# Mutating a nanobody against a DUF1566 domain

The nanobody covered a patch of strands and loops where aromatic side chains lay among charged ones. This surface belonged to the target, a DUF1566 domain-containing protein from Burkholderiales.

Target sequence: MSHADQAATAAPAASPSLKTIPATIGAPFEGGIYAGIARGQNGQPDEHLILLPGDEKLNWDAAVAFAAAAGGRLPTRREQSLLFANLKEEFKEAWYWSGEQHEVDTDYAWYQYFYDGSQDTLRKSVAGRARAVRSIAI

Starting nanobody: EVQLVESGGGLVQAGGSLGLSCSASGLVSSLFFIGWYRQAPGKQREFVARIIYDGRTKYADTVKGRFTISRDNAKNTVYLQMNSLKPEDTAVYYCSSLSFDQTLYWGQGTLVTVSS

Computed backbone of the complex, before any changes:
């Protein structure tokens, strides 16, 4: 049943079992590499972040499509900061597209330079690197 | 193939100024950005400033307002003007560039010493 039912009494409802979360950042998990807990925003729950395989050089629109085809999405800026802190070794010393567009000028999107963790915007038509992530609710 | 050569390092008193140059040669039209990192003894190399191919600049918070990066395209040279220098600015300063194919290049470094 629901998690709430499972916690309280003898008649739990049917529910999918939760996967065992790796004890170690960088361990294999759910078809990728476990990156840790990404904090939820705007009332959304915190989630487990998984770095998916595949590393391609693409303009922004193609990078979005690549990540979707991998079963995930491009990371947010906050998630890229987490990836820099926890899994830097899994990235080239290069800049990688995030999934976030510029707040005003939609010809631009955000990227992170994985050599130093700095973030800035760039015109979507420029080819950059892309890696996908997936989230799993806690 | 890109080569980067720094110059202009030296000894300067606190509060003083110093200009660094980075001369780029080779396939310079391929460069996405050119910039500066620095490494003090016993510390990790840290970002200082960069200028992107489209002219936009970025600065580390620790140097903002004191350092200015600029470029002379005719000479393929990037300059770092360092003002209001502090002893904490003492480091080996490295020119660095990233190409559009994302190859990372480094110069050999130039020492800046700021004495009190």
């Amino acid at each position: 049943m629901s998690h709430a039912d499972q916690a309280a009494t003898a008649a739990p409802a049917a529910s999918p079992s939760l996967k065992t979360i790796p004890a170690t950042i960088g361990a294999p998990f759910e078809g990728g590499i476990y990156a840790g807990i990404a904090r939820g925003q705007n009332g959304q729950p915190d989630e487990h972040l998984i770095l998916l395989p595949g590393d391609e050089k693409l303009n922004w629109d193609a990078a979005v499509a690549f990540a979707a085809a991998a079963g995930g999405r491009l990371p947010t800026r906050r998630e890229q900061s987490l990836l820099f802190a926890n899994l830097k070794e899994e990235f080239k010393e290069a800049w990688y597209w995030s999934g976030e567009q510029h707040e005003v000028d939609t010809d631009y999107a955000w990227y992170q330079y994985f050599y130093d963790g700095s973030q800035d915007t760039l015109r979507k038509s420029v080819a950059g690197r892309a890696r996908a992530v997936r989230s799993i609710a806690i | 193939e890109v080569q980067l050569v720094e110059s202009g390092g030296g000894l300067v008193q606190a509060g003083g100024s110093l200009g660094l140059s980075c001369s780029a040669s080779g396939l310079v039209s391929s460069l996405f950005f050119i910039g500066w990192y620095r490494q003090a003894p016993g510390k990790q190399r840290e970002f200082v400033a960069r200028i992107i191919y489209d002219g936009r600049t970025k600065y580390a918070d620790t140097v903002k307002g004191r350092f200015t990066i600029s470029r002379d395209n005719a000479k393929n040279t990037v300059y770092l003007q360092m003002n209001s220098l502090k002893p904490e600015d003492t480091a080996v300063y490295y020119c660095s560039s990233l190409s559009f194919d994302q190859t990372l290049y480094w110069g050999q470094g130039t020492l800046v010493t700021v004495s009190s």

All structures and outcomes here were computed, and no affinity was measured. Numbering runs sequentially along each chain rather than following an antibody scheme. Mutations were always in the binder, and each variant was made from and compared with the working design, meaning the best one so far.

## 1. Y53I/F100Y

Y53 in CDR2 grazed target L122 and V126, while the backbone of F100 in CDR3 hydrogen-bonded to target K57. Following these mutations, the complex was predicted to be less stable.

Y100 kept the backbone bond and packed against target V126, but I53 had no lasting contact. These small changes did not explain the decline.

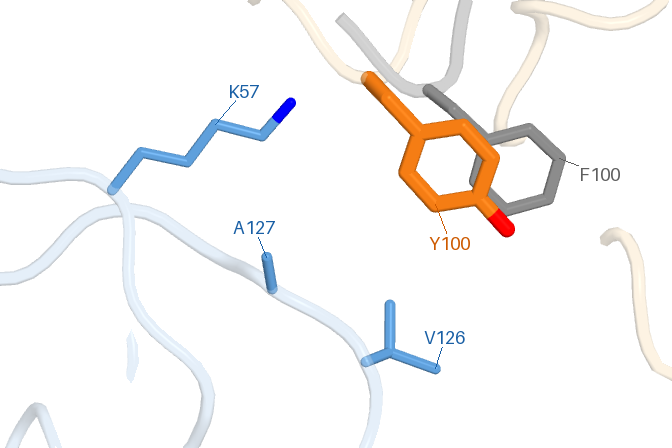
F100Y with target K57, V126 and A127, showing the old side chain in gray, the new one in orange and target residues in blue. Here and below, any dashes link polar atoms that lie close in one sampled model; only those that persist from model to model count as bonds in the text.

## 2. R50I/L98A

R50 in CDR2 formed a salt bridge with target D116 and a hydrogen bond to target S118. L98 in CDR3 rested against target Y113. When assessed, the variant was predicted to fall far short of the working design.

It could not be placed reliably on the target. Isoleucine cannot replace arginine's polar bonds, and alanine offers little surface to an aromatic ring, so either loss may have mattered.

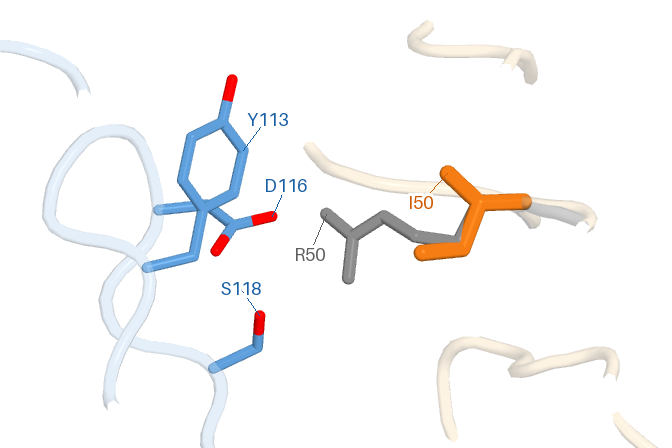
R50I near target Y113, D116 and S118, with the variant laid onto the earlier design's pose.

## 3. R56E/L98S

R56 in CDR2 hydrogen-bonded to the backbone of target T121, and L98 lay against target Y113. The pair seemed to diminish predicted affinity sharply.

No dependable binding arrangement emerged. Glutamate put a negative charge near target D120, and serine removed hydrophobic bulk, both plausible causes.

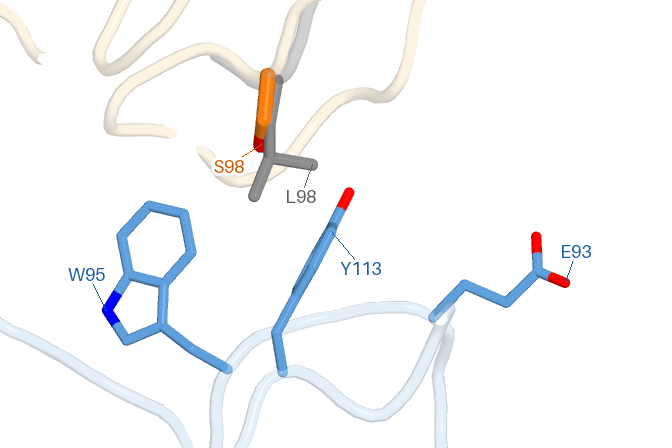
L98S with target E93, W95 and Y113.

## 4. F33D/R50T/L104R

F33 in CDR1 packed against target Y113, R50 bonded to target D116 and S118, and L104 in CDR3 leaned on target Y115. With all three changed, the modelled complex was much less stable.

Its geometry was too uncertain to read contacts from. Losing an aromatic ring and a salt bridge together could account for that, leaving the effect of R104 unknown.

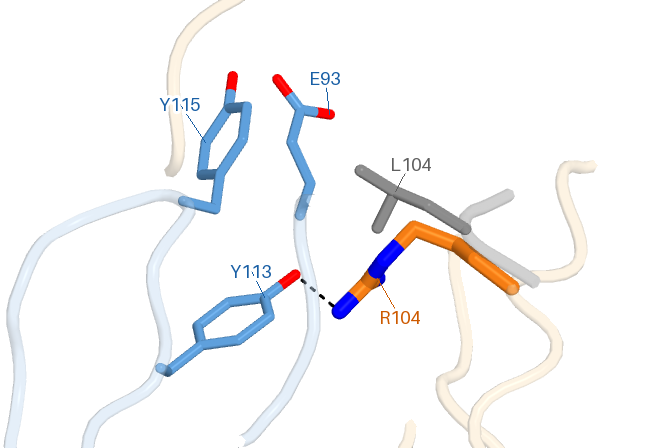
L104R with target E93, Y113 and Y115.

## 5. I52F/L104R

I52 in CDR2 only brushed target Y111 and D120, and L104 packed against target Y115. This variant was predicted to outperform the working design, and it took over that role.

F52 remained a marginal contact. R104 still lay against target Y115 but also reached target E93, with packing, a salt bridge and a backbone hydrogen bond. Arginine probably suited this spot because its long stem can cover a ring while its tip meets an acid, although neither mutation was tested alone. Elsewhere, R56 gained a salt bridge to target D120, and F100 lost its bond to target K57.

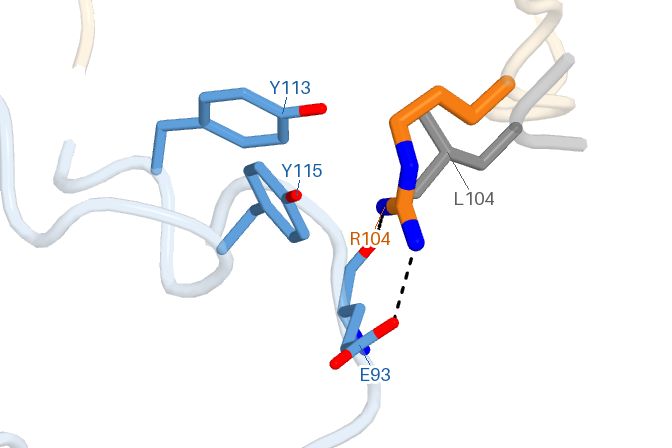
L104R beside target E93, Y113 and Y115.

## 6. F32L/F100Y

F32 in CDR1 nestled against target W95, Y111 and L122, while F100 skimmed target K57 and V126. The mutations appeared to lower predicted affinity.

Y100 packed against target V126 and F52 against target D120, but L32 kept only target L122. Leucine was probably too small to span the hydrophobic cluster.

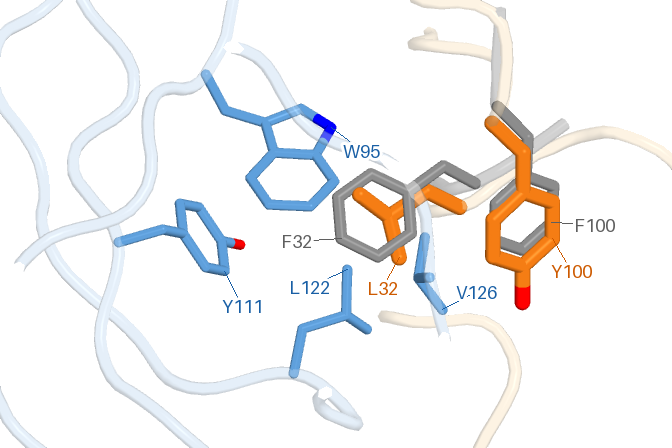
F32L/F100Y with target W95, Y111, L122 and V126.

## 7. F52L/K58L/R104L

F52 lightly touched target Y111 and D120, K58 in CDR2 hydrogen-bonded to the backbone of target Q119, and R104 engaged target E93 and Y115. After these substitutions, the computed complex was far less stable.

L52 and L58 made only glancing contacts, and L104 kept target Y115 but lost E93. F32 also slipped off target Y111. Removing two positive charges from an acidic surface likely outweighed new contacts from F47 to target D116 and from F100 to target K57.

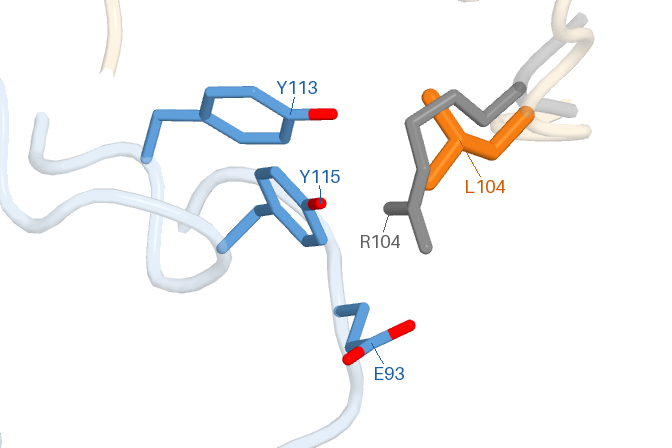
R104L with target E93, Y113 and Y115.

## 8. F52M/R104T

F52 again sat at the fringe of target Y111 and D120, with R104 bridging to target E93 and covering Y115. In the prediction, this variant badly underperformed the working design.

M52 just grazed target Y111, and T104 scarcely reached target E93 and Y113. Short, uncharged threonine supplied neither the salt bridge nor the packing, which probably cost more than R56 gained from an extra hydrogen bond to target T121.

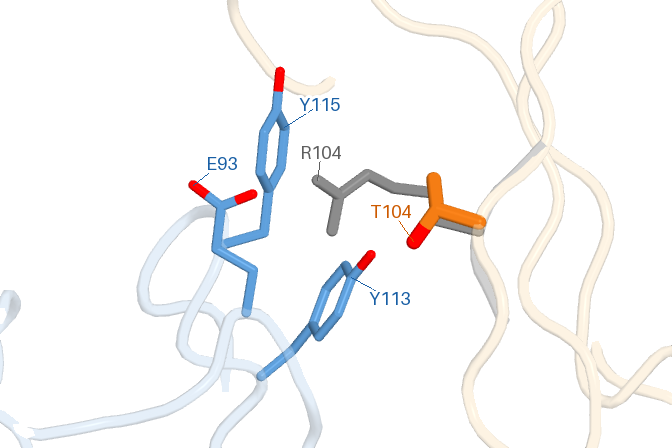
R104T with target E93, Y113 and Y115.

## 9. R56L/F100I/D101T

R56 bonded to target D120 and the T121 backbone. In CDR3, F100 brushed target K57 and V126, and D101 made a backbone hydrogen bond to target K57. The trio seemed to reduce predicted affinity greatly.

The binder's position was left uncertain. Losing the R56 salt bridge was one likely cause, though two adjacent beta-branched residues may also have disturbed CDR3.

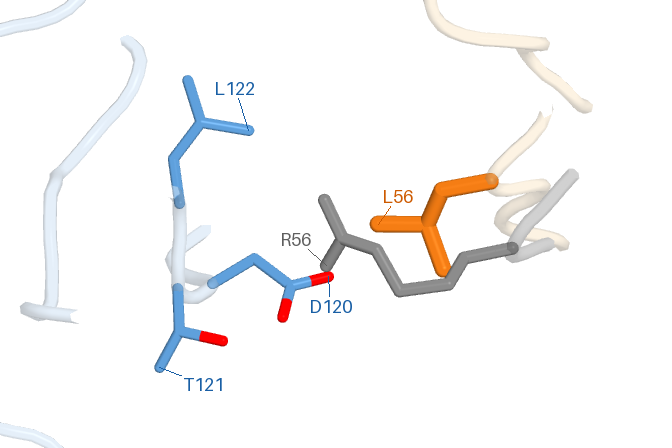
R56L with target D120, T121 and L122.

## 10. F52I/Y53H

F52 had slight contact with target Y111 and D120, and Y53 packed against target L122. Following the pair, the complex was expected to be less stable.

I52 touched the same residues just as lightly, while H53 loosened from target L122. R56 and F100 gained hydrogen bonds to target T121 and K57, respectively, so the contacts offered no clear explanation.

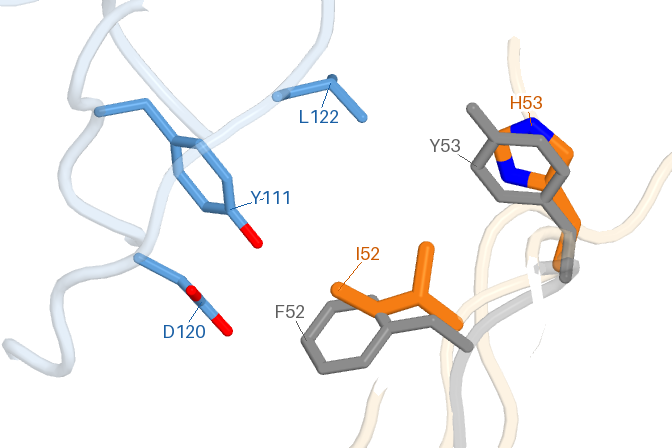
F52I/Y53H with target Y111, D120 and L122.

## 11. Y53M/R56Y

Y53 rested on target L122, and R56 held target D120 and the T121 backbone. Once assessed, the variant trailed the working design in predicted binding.

M53 made no persistent contact. Y56 packed against and hydrogen-bonded to target D120, and K58 picked up the salt bridge. That partial compensation may be why the decline was milder than in the other variants lacking R56.

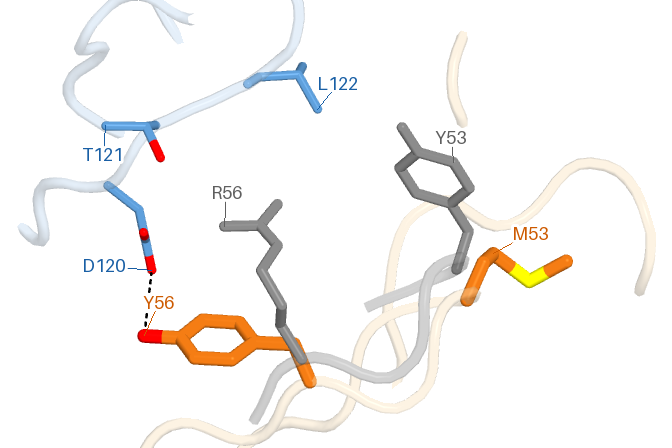
R56Y/Y53M with target D120, T121 and L122.

## 12. R50Y/R104H

R50 was paired with target D116 and S118, and R104 with target E93 and Y115. Replacing both appeared to weaken predicted binding severely.

No trustworthy pose was found. Tyrosine is neutral and histidine mostly so, which likely removed two salt bridges at once.

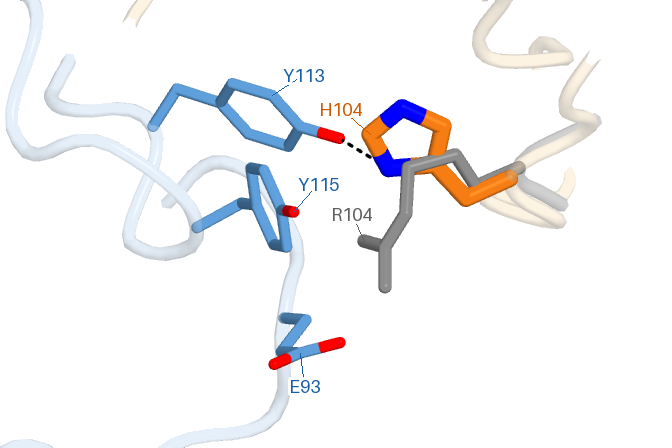
R104H with target E93, Y113 and Y115.

## 13. F33W/S99D

F33 packed against target Y113, whereas S99 in CDR3 had no regular partner. With these mutations, the complex was predicted to be more stable, and the variant became the working design.

W33 stayed on target Y113, perhaps covering it better with its larger ring system. D99 made no steady contact, but nearby D101 gained a salt bridge to target K57, so an indirect effect on the loop was also possible. R104 lost its hydrogen bond to the target E93 backbone.

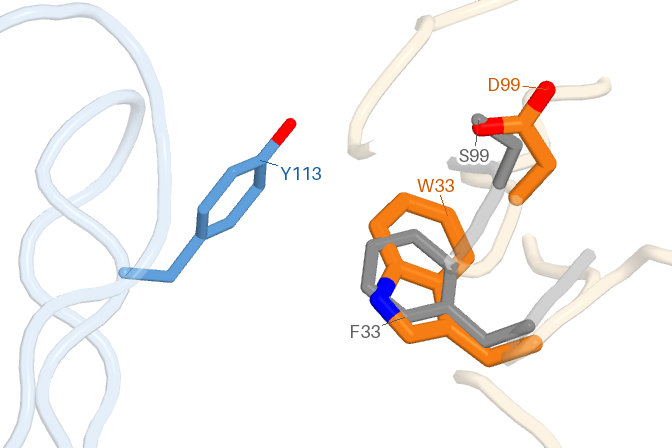
F33W/S99D with target Y113.

## 14. F32L/F100Y/T103N

F32 contacted target W95, Y111 and L122, F100 packed against target V126, and T103 in CDR3 had no consistent contact. The variant was computed to underperform the working design.

Y100 kept target V126 and added a backbone bond to target K57, while N103 found no partner. L32 lost target Y111, again suggesting that this cluster preferred an aromatic ring.

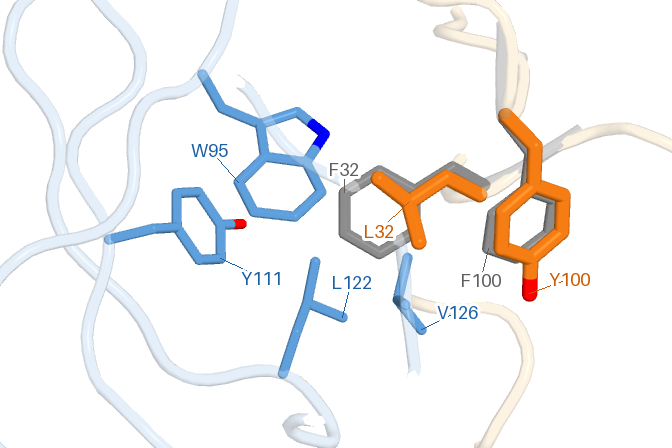
F32L/F100Y with target W95, Y111, L122 and V126.

## 15. Y53D/K58R/F100Y

Y53 grazed target L122, K58 hydrogen-bonded to the target Q119 backbone, and F100 lay against target V126. Together, the mutations seemed to enhance predicted affinity, and all were kept.

R58 formed a salt bridge with target D120 alongside R56. Y100 retained target V126 and made a backbone bond to target K57, and R104 regained its bond to the target E93 backbone. D53 had no stable contact. The added salt bridge was a plausible reason, since F100Y had also appeared in losing variants, but no mutation was isolated.

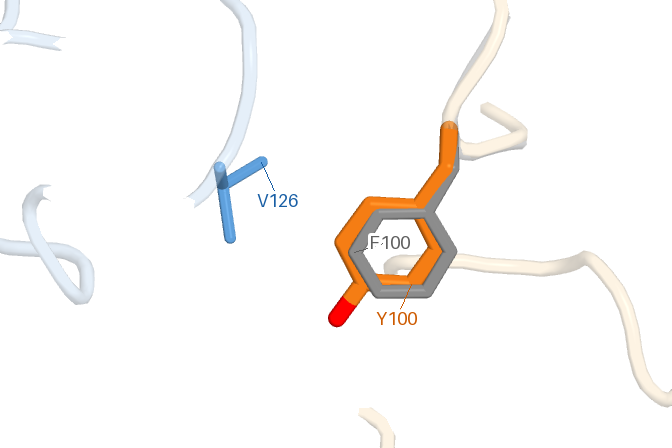
F100Y with target V126.

## What the predictions favored

Variant 15 was the best overall, carrying F33W/I52F/Y53D/K58R/S99D/F100Y/L104R. It had a confidently modelled interface and was predicted to bind far better than the starting nanobody.

Final sequence: EVQLVESGGGLVQAGGSLGLSCSASGLVSSLFWIGWYRQAPGKQREFVARIFDDGRTRYADTVKGRFTISRDNAKNTVYLQMNSLKPEDTAVYYCSSLDYDQTRYWGQGTLVTVSS

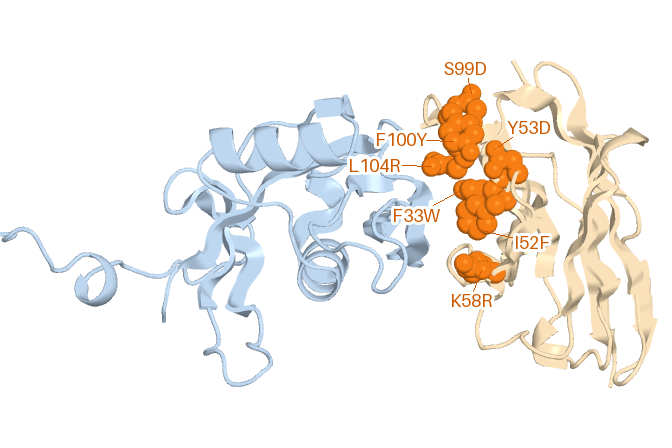
The final complex, with the target in pale blue, the binder in pale orange and side chains that differ from the start as orange spheres.

The predictions favored long, positive side chains facing the target's acids: binder R50 at D116, R56 and R58 at D120, and R104 at E93. In the opposite pairing, binder D101 met target K57.

The hydrophobic parts of the surface favored bulky partners. Binder F32 spanned target W95, Y111 and L122, while binder W33 and L98 covered target Y113. Framework Y37 and W106 joined R104 on target Y115. Binder Q102 packed against and hydrogen-bonded to target W95, and binder Y100 covered target V126. Binder positions 52, 53 and 99 made little direct contact, so their preferences stayed unclear.

Because mutations always came in groups, these preferences were inferences. The predictions argued against replacing the arginines at 50, 56 and 104 with neutral or acidic residues, shrinking F32 or L98, and putting an acid in place of the ring at 33.